# Fitting a minibinder to a Pontibacter DUF4168 protein

The surface covered by this binder spanned several helices of a DUF4168 domain-containing protein from Pontibacter. It mixed greasy patches of methionine, phenylalanine, valine and isoleucine with many glutamines and an occasional charged side chain.

Target sequence: MELTKKVKGTIATAFVMASMCFGSAASAQGTATPQPQNQQQQIEDFSDEELKTFVQASAKAMTVQQKSQEEMMAVIEKENLSIDKFNEMIQAHQQQKLEEIEATPEEMAAFNTAAQQIVEMQPKVQEEVQQAIEEEGLTVDKFERIMLAYQQNPAVQAKVNELAEQMQ

The starting design was an 80-residue minibinder that met this surface mainly through its second and third helices.

Starting sequence: EDLRKKASQLFNAILKSASSNDPFAIVYLRIQLRILQQKVLEDDDDDDGDDDDDDDDERAEIIFAILPVFMALNKLVRKK

The two are predicted to dock like this:
């Protein structure tokens, strides 16, 4: 059974993921070996060492992301507002329709308090993610450049996927 | 829907919000990211708790779909 029932869709443009499945035939594309000439000018010439570090830093950054989500939920729950109601209210706020939401004054106060606290958490979350990346030996700038290349360049994607598989 | 499609939509919403001065935009985006991530975890409710060896691609797929969104979201914080 698959992780998501719909994910089996076409992974044609697996912009960030894909090919790690290898399942595949797609691996046959991994023969994308090389167009060894000018296609590489988009690759930025990341070394295997840098790409291995990128994989390690990605795992750490994901841990930070998961912690930040747990902290956000705790803030909302502390205000005695259900997650579903908070989500409804924040969506309405984004549409500039918060005042059309059916909410009690207490719910409105809880929403504003929780949202403000979540805003105030963000500098800490950003610092934690920066720290996690730098502890692995990459600057955040380099990490983001590799990540962008992974999204845009099948050769980088294949190489990162190969390295991630080896580092299991 | 598709994890990849939803992640792309959220990434674009983050880029659009970069010009916004609404401090609560980041709260909305984090909620949307959590919903996306929780949807993925919902499927492992199949429960088995077994440990299929083939689930490895799904974890990497999740990481590399979510992480660009998370990194873009972190840039909205007073980075400027």
């Amino acid at each position: 059974m698959e992780l998501t029932k719909k994910v089996k869709g076409t992974i044609a443009t697996a912009f960030v993921m894909a090919s790690m499945c290898f399942g595949s035939a797609a691996s046959a594309q991994g023969t994308a070996t090389p167009q060894p000439q000018n296609q590489q000018q988009q690759i930025e010439d990341f070394s295997d060492e840098e790409l291995k570090t990128f994989v390690q830093a990605s795992a750490k950054a994901m841990t930070v992301q998961q912690k930040s989500q747990e902290e956000m939920m705790a803030v909302i729950e502390k205000e005695n507002l259900s997650i579903d109601k908070f989500n409804e209210m924040i969506q309405a706020h984004q549409q500039q329709k918060l005042e059309e939401i059916e909410a009690t004054p207490e719910e409105m106060a809880a929403f504003n308090t929780a949202a403000q606290q979540i805003v105030e958490m963000q500098p800490k979350v950003q610092e934690e993610v920066q720290q996690a990346i730098e502890e692995e030996g990459l600057t955040v700038d380099k990490f983001e450049r590799i990540m962008l290349a992974y999204q845009q360049n099948p050769a980088v994607q294949a190489k990162v996927n190969e390295l991630a598989e080896q580092m299991q | 829907e598709d994890l990849r499609k939803k992640a792309s939509q959220l990434f674009n919403a983050i880029l659009k919000s970069a010009s916004s001065n609404d401090p609560f935009a980041i709260v909305y985006l984090r909620i949307q990211l959590r919903i996306l991530q929780q949807k993925v975890l919902e499927d492992d409710d199949d429960d088995d708790g077994d440990d299929d060896d083939d689930d490895d691609d799904e974890r990497a797929e999740i990481i590399f779909a979510i992480l660009p969104v998370f990194m873009a979201l972190n840039k909205l914080v007073r980075k400027k």

All structures and outcomes here were computed rather than measured, so they are plausible but untested predictions. Each candidate made one or more swaps in the best design so far.

## The binder's outer positions and helix 3

The first candidate, L15R, left computed binding about where it was. Neither leucine nor arginine made a lasting contact with the target from this helix 1 position. Elsewhere, binder Asn74 gained a contact with target Val129, while binder Arg30 let go of target Ser68. The swap was not kept.

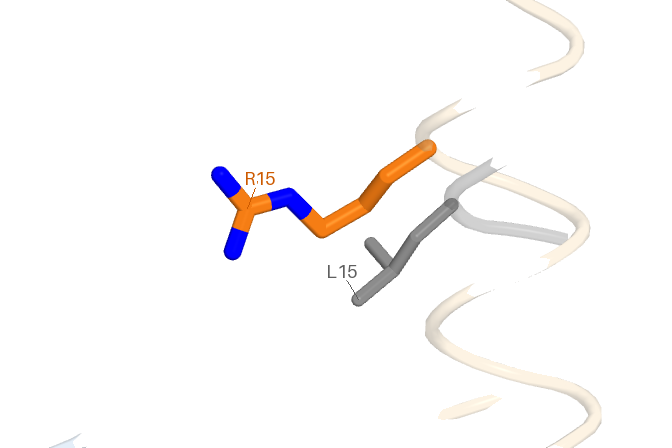
L15R, with the old side chain in gray and the new in orange; target residues, blue in other close-ups, are too distant to appear. These views use one predicted model apiece and draw its polar contacts as dashes; the description keeps to bonds found in a majority of the models.

D22E+L67D was predicted to bind far worse. Binder Asp22, in a loop, had hydrogen-bonded to target His93, and Leu67 on helix 3 had rested against target Ser58, Ala61 and Met62. The candidate could not be placed reliably on the target. Burying a carboxylate where leucine sat was probably costly, though the longer loop side chain may have contributed.

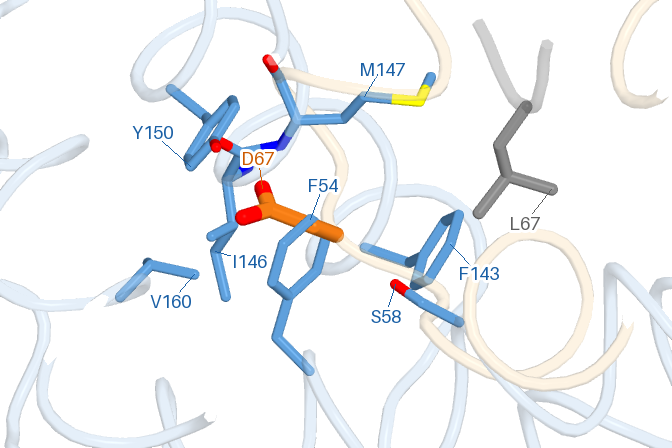
L67D, overlaid on the earlier pose, near target Phe54, Ser58, Phe143 and Met147.

With K75R, computed binding held roughly steady. Arginine preserved the salt bridge from helix 3 to target Glu144, although the binder shifted and traded a few other contacts. Either positive side chain seemed to serve, and Lys75 stayed.

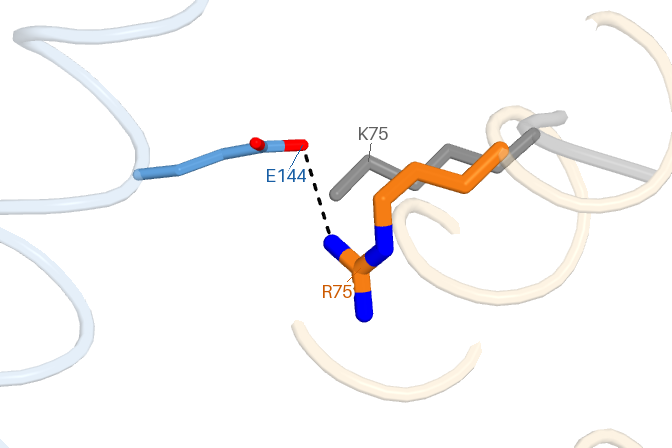
K75R beside target Glu144.

## Helix 2 and the glutamine-rich stretch

R30K+R34Q+Q37T+F64L sent computed binding sharply down. On helix 2, Arg30 had hydrogen-bonded to target Ser68 and Gln122, Arg34 had lain across target Gln69, Met72 and Met73, and Gln37 had hydrogen-bonded to target Gln65. On helix 3, Phe64 had nestled against target Phe54 and Tyr150. Every replacement was smaller, so lost reach and packing may explain the drop, but there was no dependable structure to check.

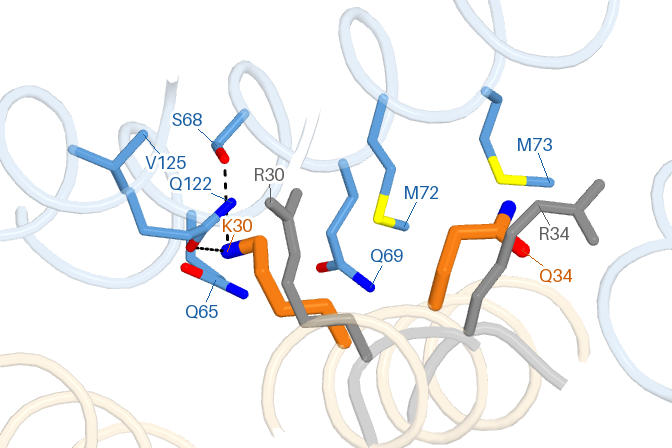
R30K and R34Q near target Ser68, Gln69, Met72, Met73 and Gln122.

Next came D22G+F24Y+A25L+L33W, also predicted to bind far worse. Glycine removed the side chain that bonded to target His93. Tyrosine added a hydroxyl where binder Phe24 had met target His93, Phe111, Ala115 and Val119, a mostly nonpolar patch. Binder Ala25 and Leu33 had only grazed the target, and both grew bulkier. The complex became uncertain, and no single swap could be blamed.

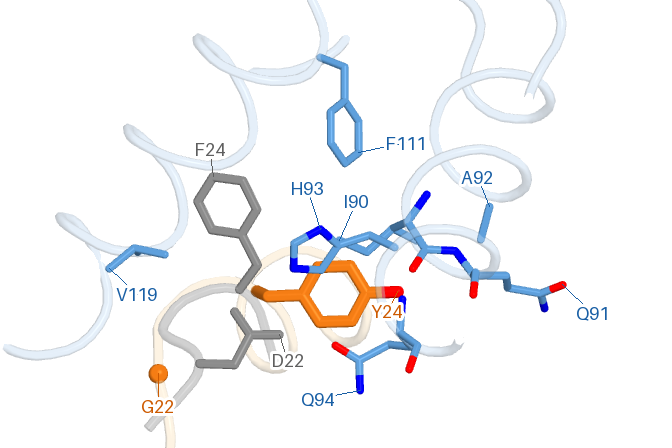
F24Y and D22G, overlaid on the earlier pose, near target His93, Phe111 and Val119.

F70W alone brought a large fall in computed binding. From helix 3, Phe70 had fitted against target Gln65, Val125 and Val129, whereas tryptophan yielded no convincing arrangement. Since both are aromatic, the likely problem was a ring system too large for the space.

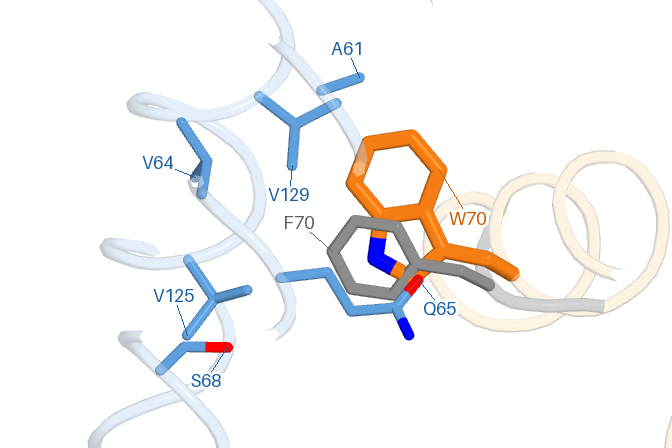
F70W among target Ala61, Val64, Gln65, Val125 and Val129.

R34K made little difference to predicted binding and was set aside. Lysine still lay against target Gln69 and Met73 but lost Met72. Meanwhile, binder Arg30 gained hydrogen bonding to target Gln69, and binder Gln32 to target Asn87. Position 34 apparently did not need arginine's particular head group.

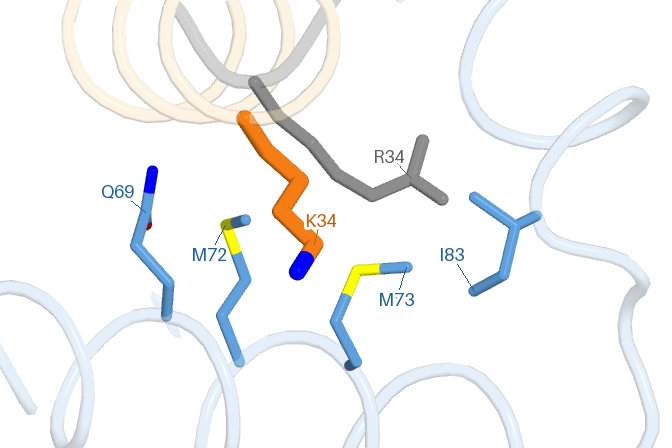
R34K with target Gln69, Met72, Met73 and Ile83.

## The nonpolar patches and their borders

For Q37W+L67R+F70Y+L73I, computed binding went down steeply, and the binder's placement became unclear. Tryptophan replaced the amide that bonded to target Gln65, arginine put a charge in Leu67's snug site, and tyrosine brought a hydroxyl toward the target valines. Binder Leu73 had made no lasting contact. Both charges had now fared poorly at position 67, suggesting a need for hydrophobicity, though neither was tested alone.

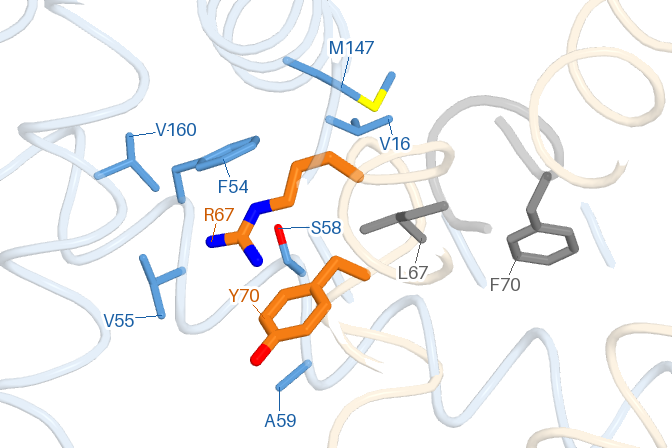
L67R and F70Y, overlaid on the earlier pose, with target Phe54, Ser58, Met147 and Val160.

V27A was predicted to bind much worse. Val27 on helix 2 had tucked among target Phe86, Ile90, Ala115 and Ile118, and with alanine no trustworthy complex emerged. Removing two methyl groups probably left this hydrophobic pocket underfilled.

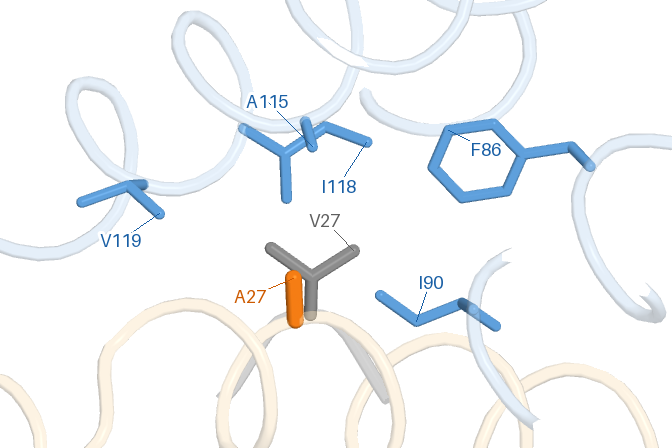
V27A, overlaid on the earlier pose, among target Phe86, Ile90, Ala115 and Ile118.

D22S+A25L likewise lowered computed binding greatly, leaving no clear binding position. Serine may have been too short to replace aspartate against target His93, or leucine may have crowded the spot where binder Ala25 brushed target Gln94. Every candidate lacking Asp22 had done badly, but each carried other swaps too.

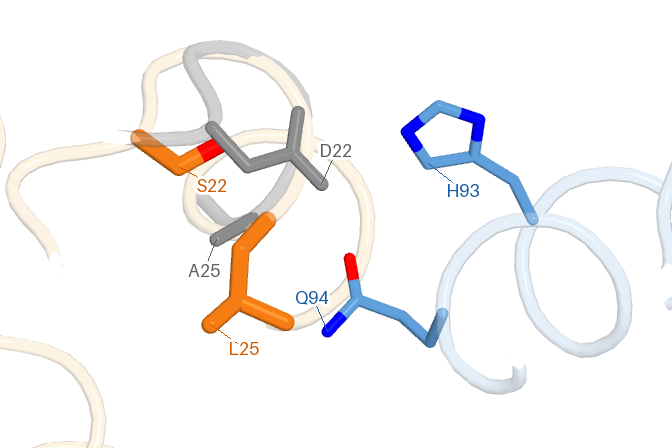
D22S and A25L, overlaid on the earlier pose, beside target His93 and Gln94.

The helix 3 pair M71R+N74T was predicted to bind worse. Binder Met71 had spread across target Val129, Ile133, Phe143, Glu144 and Met147, while Asn74 touched target Gln126. Despite the nearby glutamate, this largely oily patch probably suited arginine poorly. The new contacts were uncertain, and threonine's share could not be separated. The starting sequence remained the best design so far.

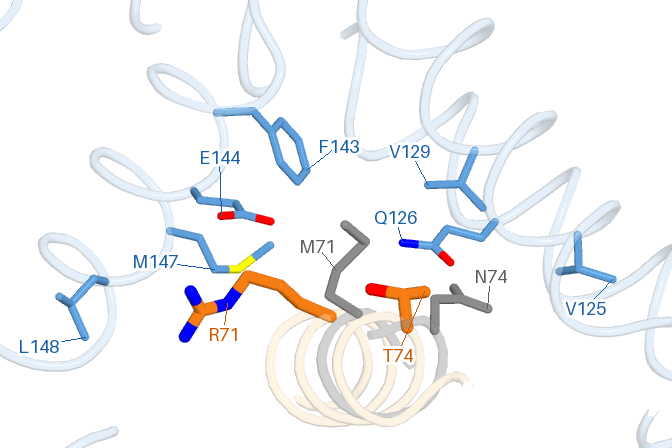
M71R and N74T near target Gln126, Val129, Phe143, Glu144 and Met147.

## The rim of the interface and helix 1

With L15R+R34Y+Q37N+A60R, computed binding went up, and all four swaps were carried forward. Ala60 on helix 3 had lacked a steady partner, but arginine reached target Ala164 and formed a salt bridge with Glu165. Binder Tyr34 kept the contacts with target Gln69 and Met73. Binder Asn37 gave up the hydrogen bond to target Gln65, and Arg15 only skimmed target Phe22.

Elsewhere, binder Gln32 bonded to target Asn87, Asn74 met target Val129, and Arg30 lost target Ser68. The new salt bridge was an appealing explanation, and L15R alone had been neutral, but no candidate isolated A60R.

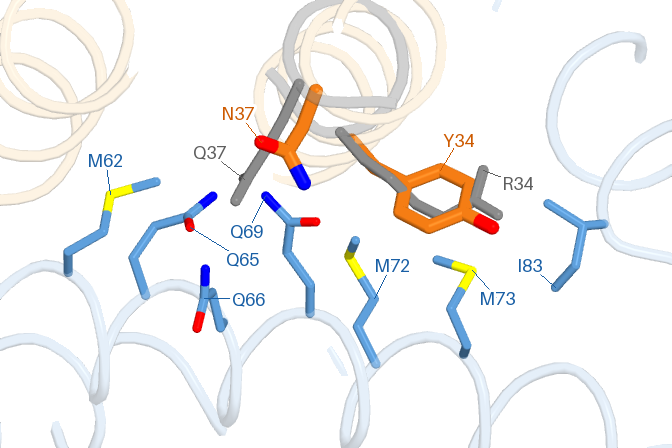
R34Y and Q37N near target Met62, Gln65, Gln69 and Met73.

Adding F11Q gave a candidate predicted to bind better, which became the best design so far. Phe11 on helix 1 had touched target Phe15, whereas glutamine had no steady partner. Losing a contact did not explain the gain, though a polar residue may have suited a partly exposed position.

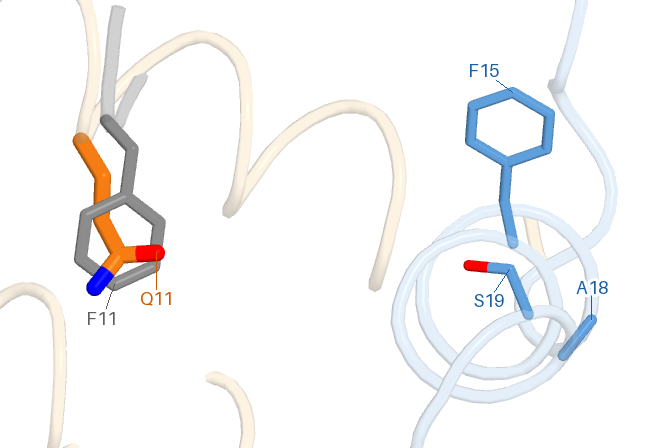
F11Q near target Phe15, Ala18 and Ser19.

E1S+R4L raised computed binding again, and both swaps were kept. Neither position, at the binder's N-terminal end, held the target before or after. Binder Asp22 regained packing against target His93, while Phe24 lost a contact with target Ile90. These small changes offered no clear explanation, and the effect may have been indirect, through helix 1.

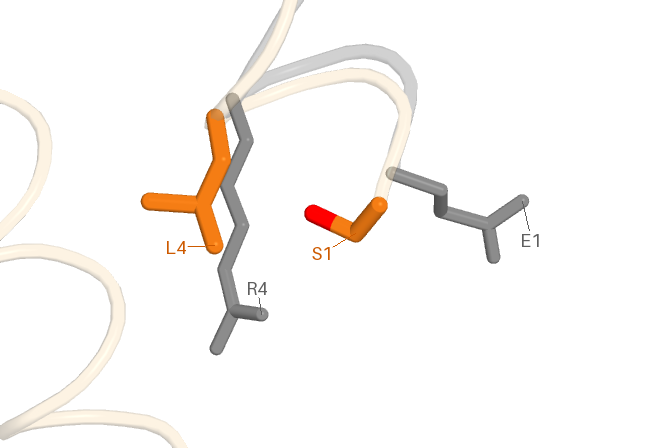
R4L and E1S, with the old binder overlaid on the new pose and no target residue near enough to draw.

L33N was predicted to bind far worse and was dropped. Leu33 on helix 2 had only brushed target Gln65 and Gln69, yet the candidate could not be positioned with confidence. Such light contacts did not account for the loss. Asparagine forms helices less readily than leucine, so it may have weakened the binder's own structure.

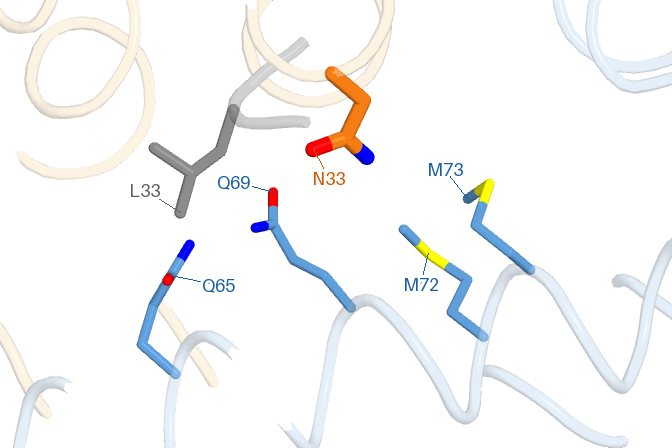
L33N, overlaid on the earlier pose, near target Gln65, Gln69, Met72 and Met73.

## The whole interface

The best design overall carried E1S+R4L+F11Q+L15R+R34Y+Q37N+A60R. It was predicted to bind far better than the start, with a confidently modelled interface.

Final sequence: SDLLKKASQLQNAIRKSASSNDPFAIVYLRIQLYILNQKVLEDDDDDDGDDDDDDDDERREIIFAILPVFMALNKLVRKK

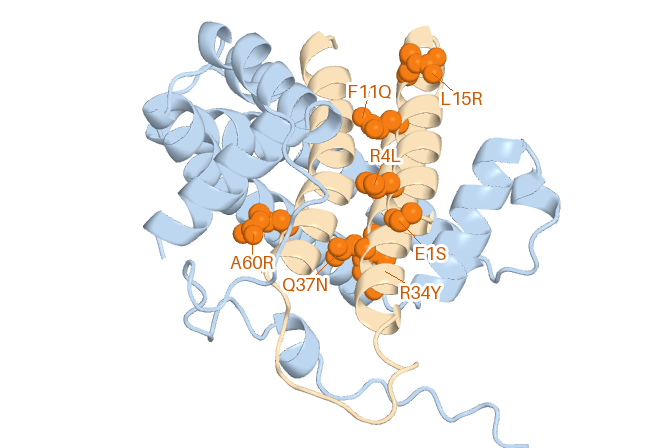
The final complex, with the target in pale blue, the binder in pale orange and the side chains changed from the start as orange spheres.

The predictions favored a binder that kept closely fitted nonpolar side chains on both contacting helices. The clearest cases were Val27, against target Phe86 and Ile90, and Phe70, against target Val125 and Val129. Binder Phe24, Phe64, Leu67 and Met71 appeared to play similar roles, though they were changed only in combinations.

Around that core, the favored design held target His93 with Asp22 and target Gln122 with Arg30. It also offered positive charges from positions 75 and 60 to target Glu144 and Glu165, respectively. Binder position 34 accepted arginine, lysine or tyrosine, each able to lie along target Gln69 and Met73.

The predictions argued against shrinking the binder's Val27, enlarging Phe70 or replacing Leu33 with asparagine and, more tentatively, against putting charges at positions 67 and 71.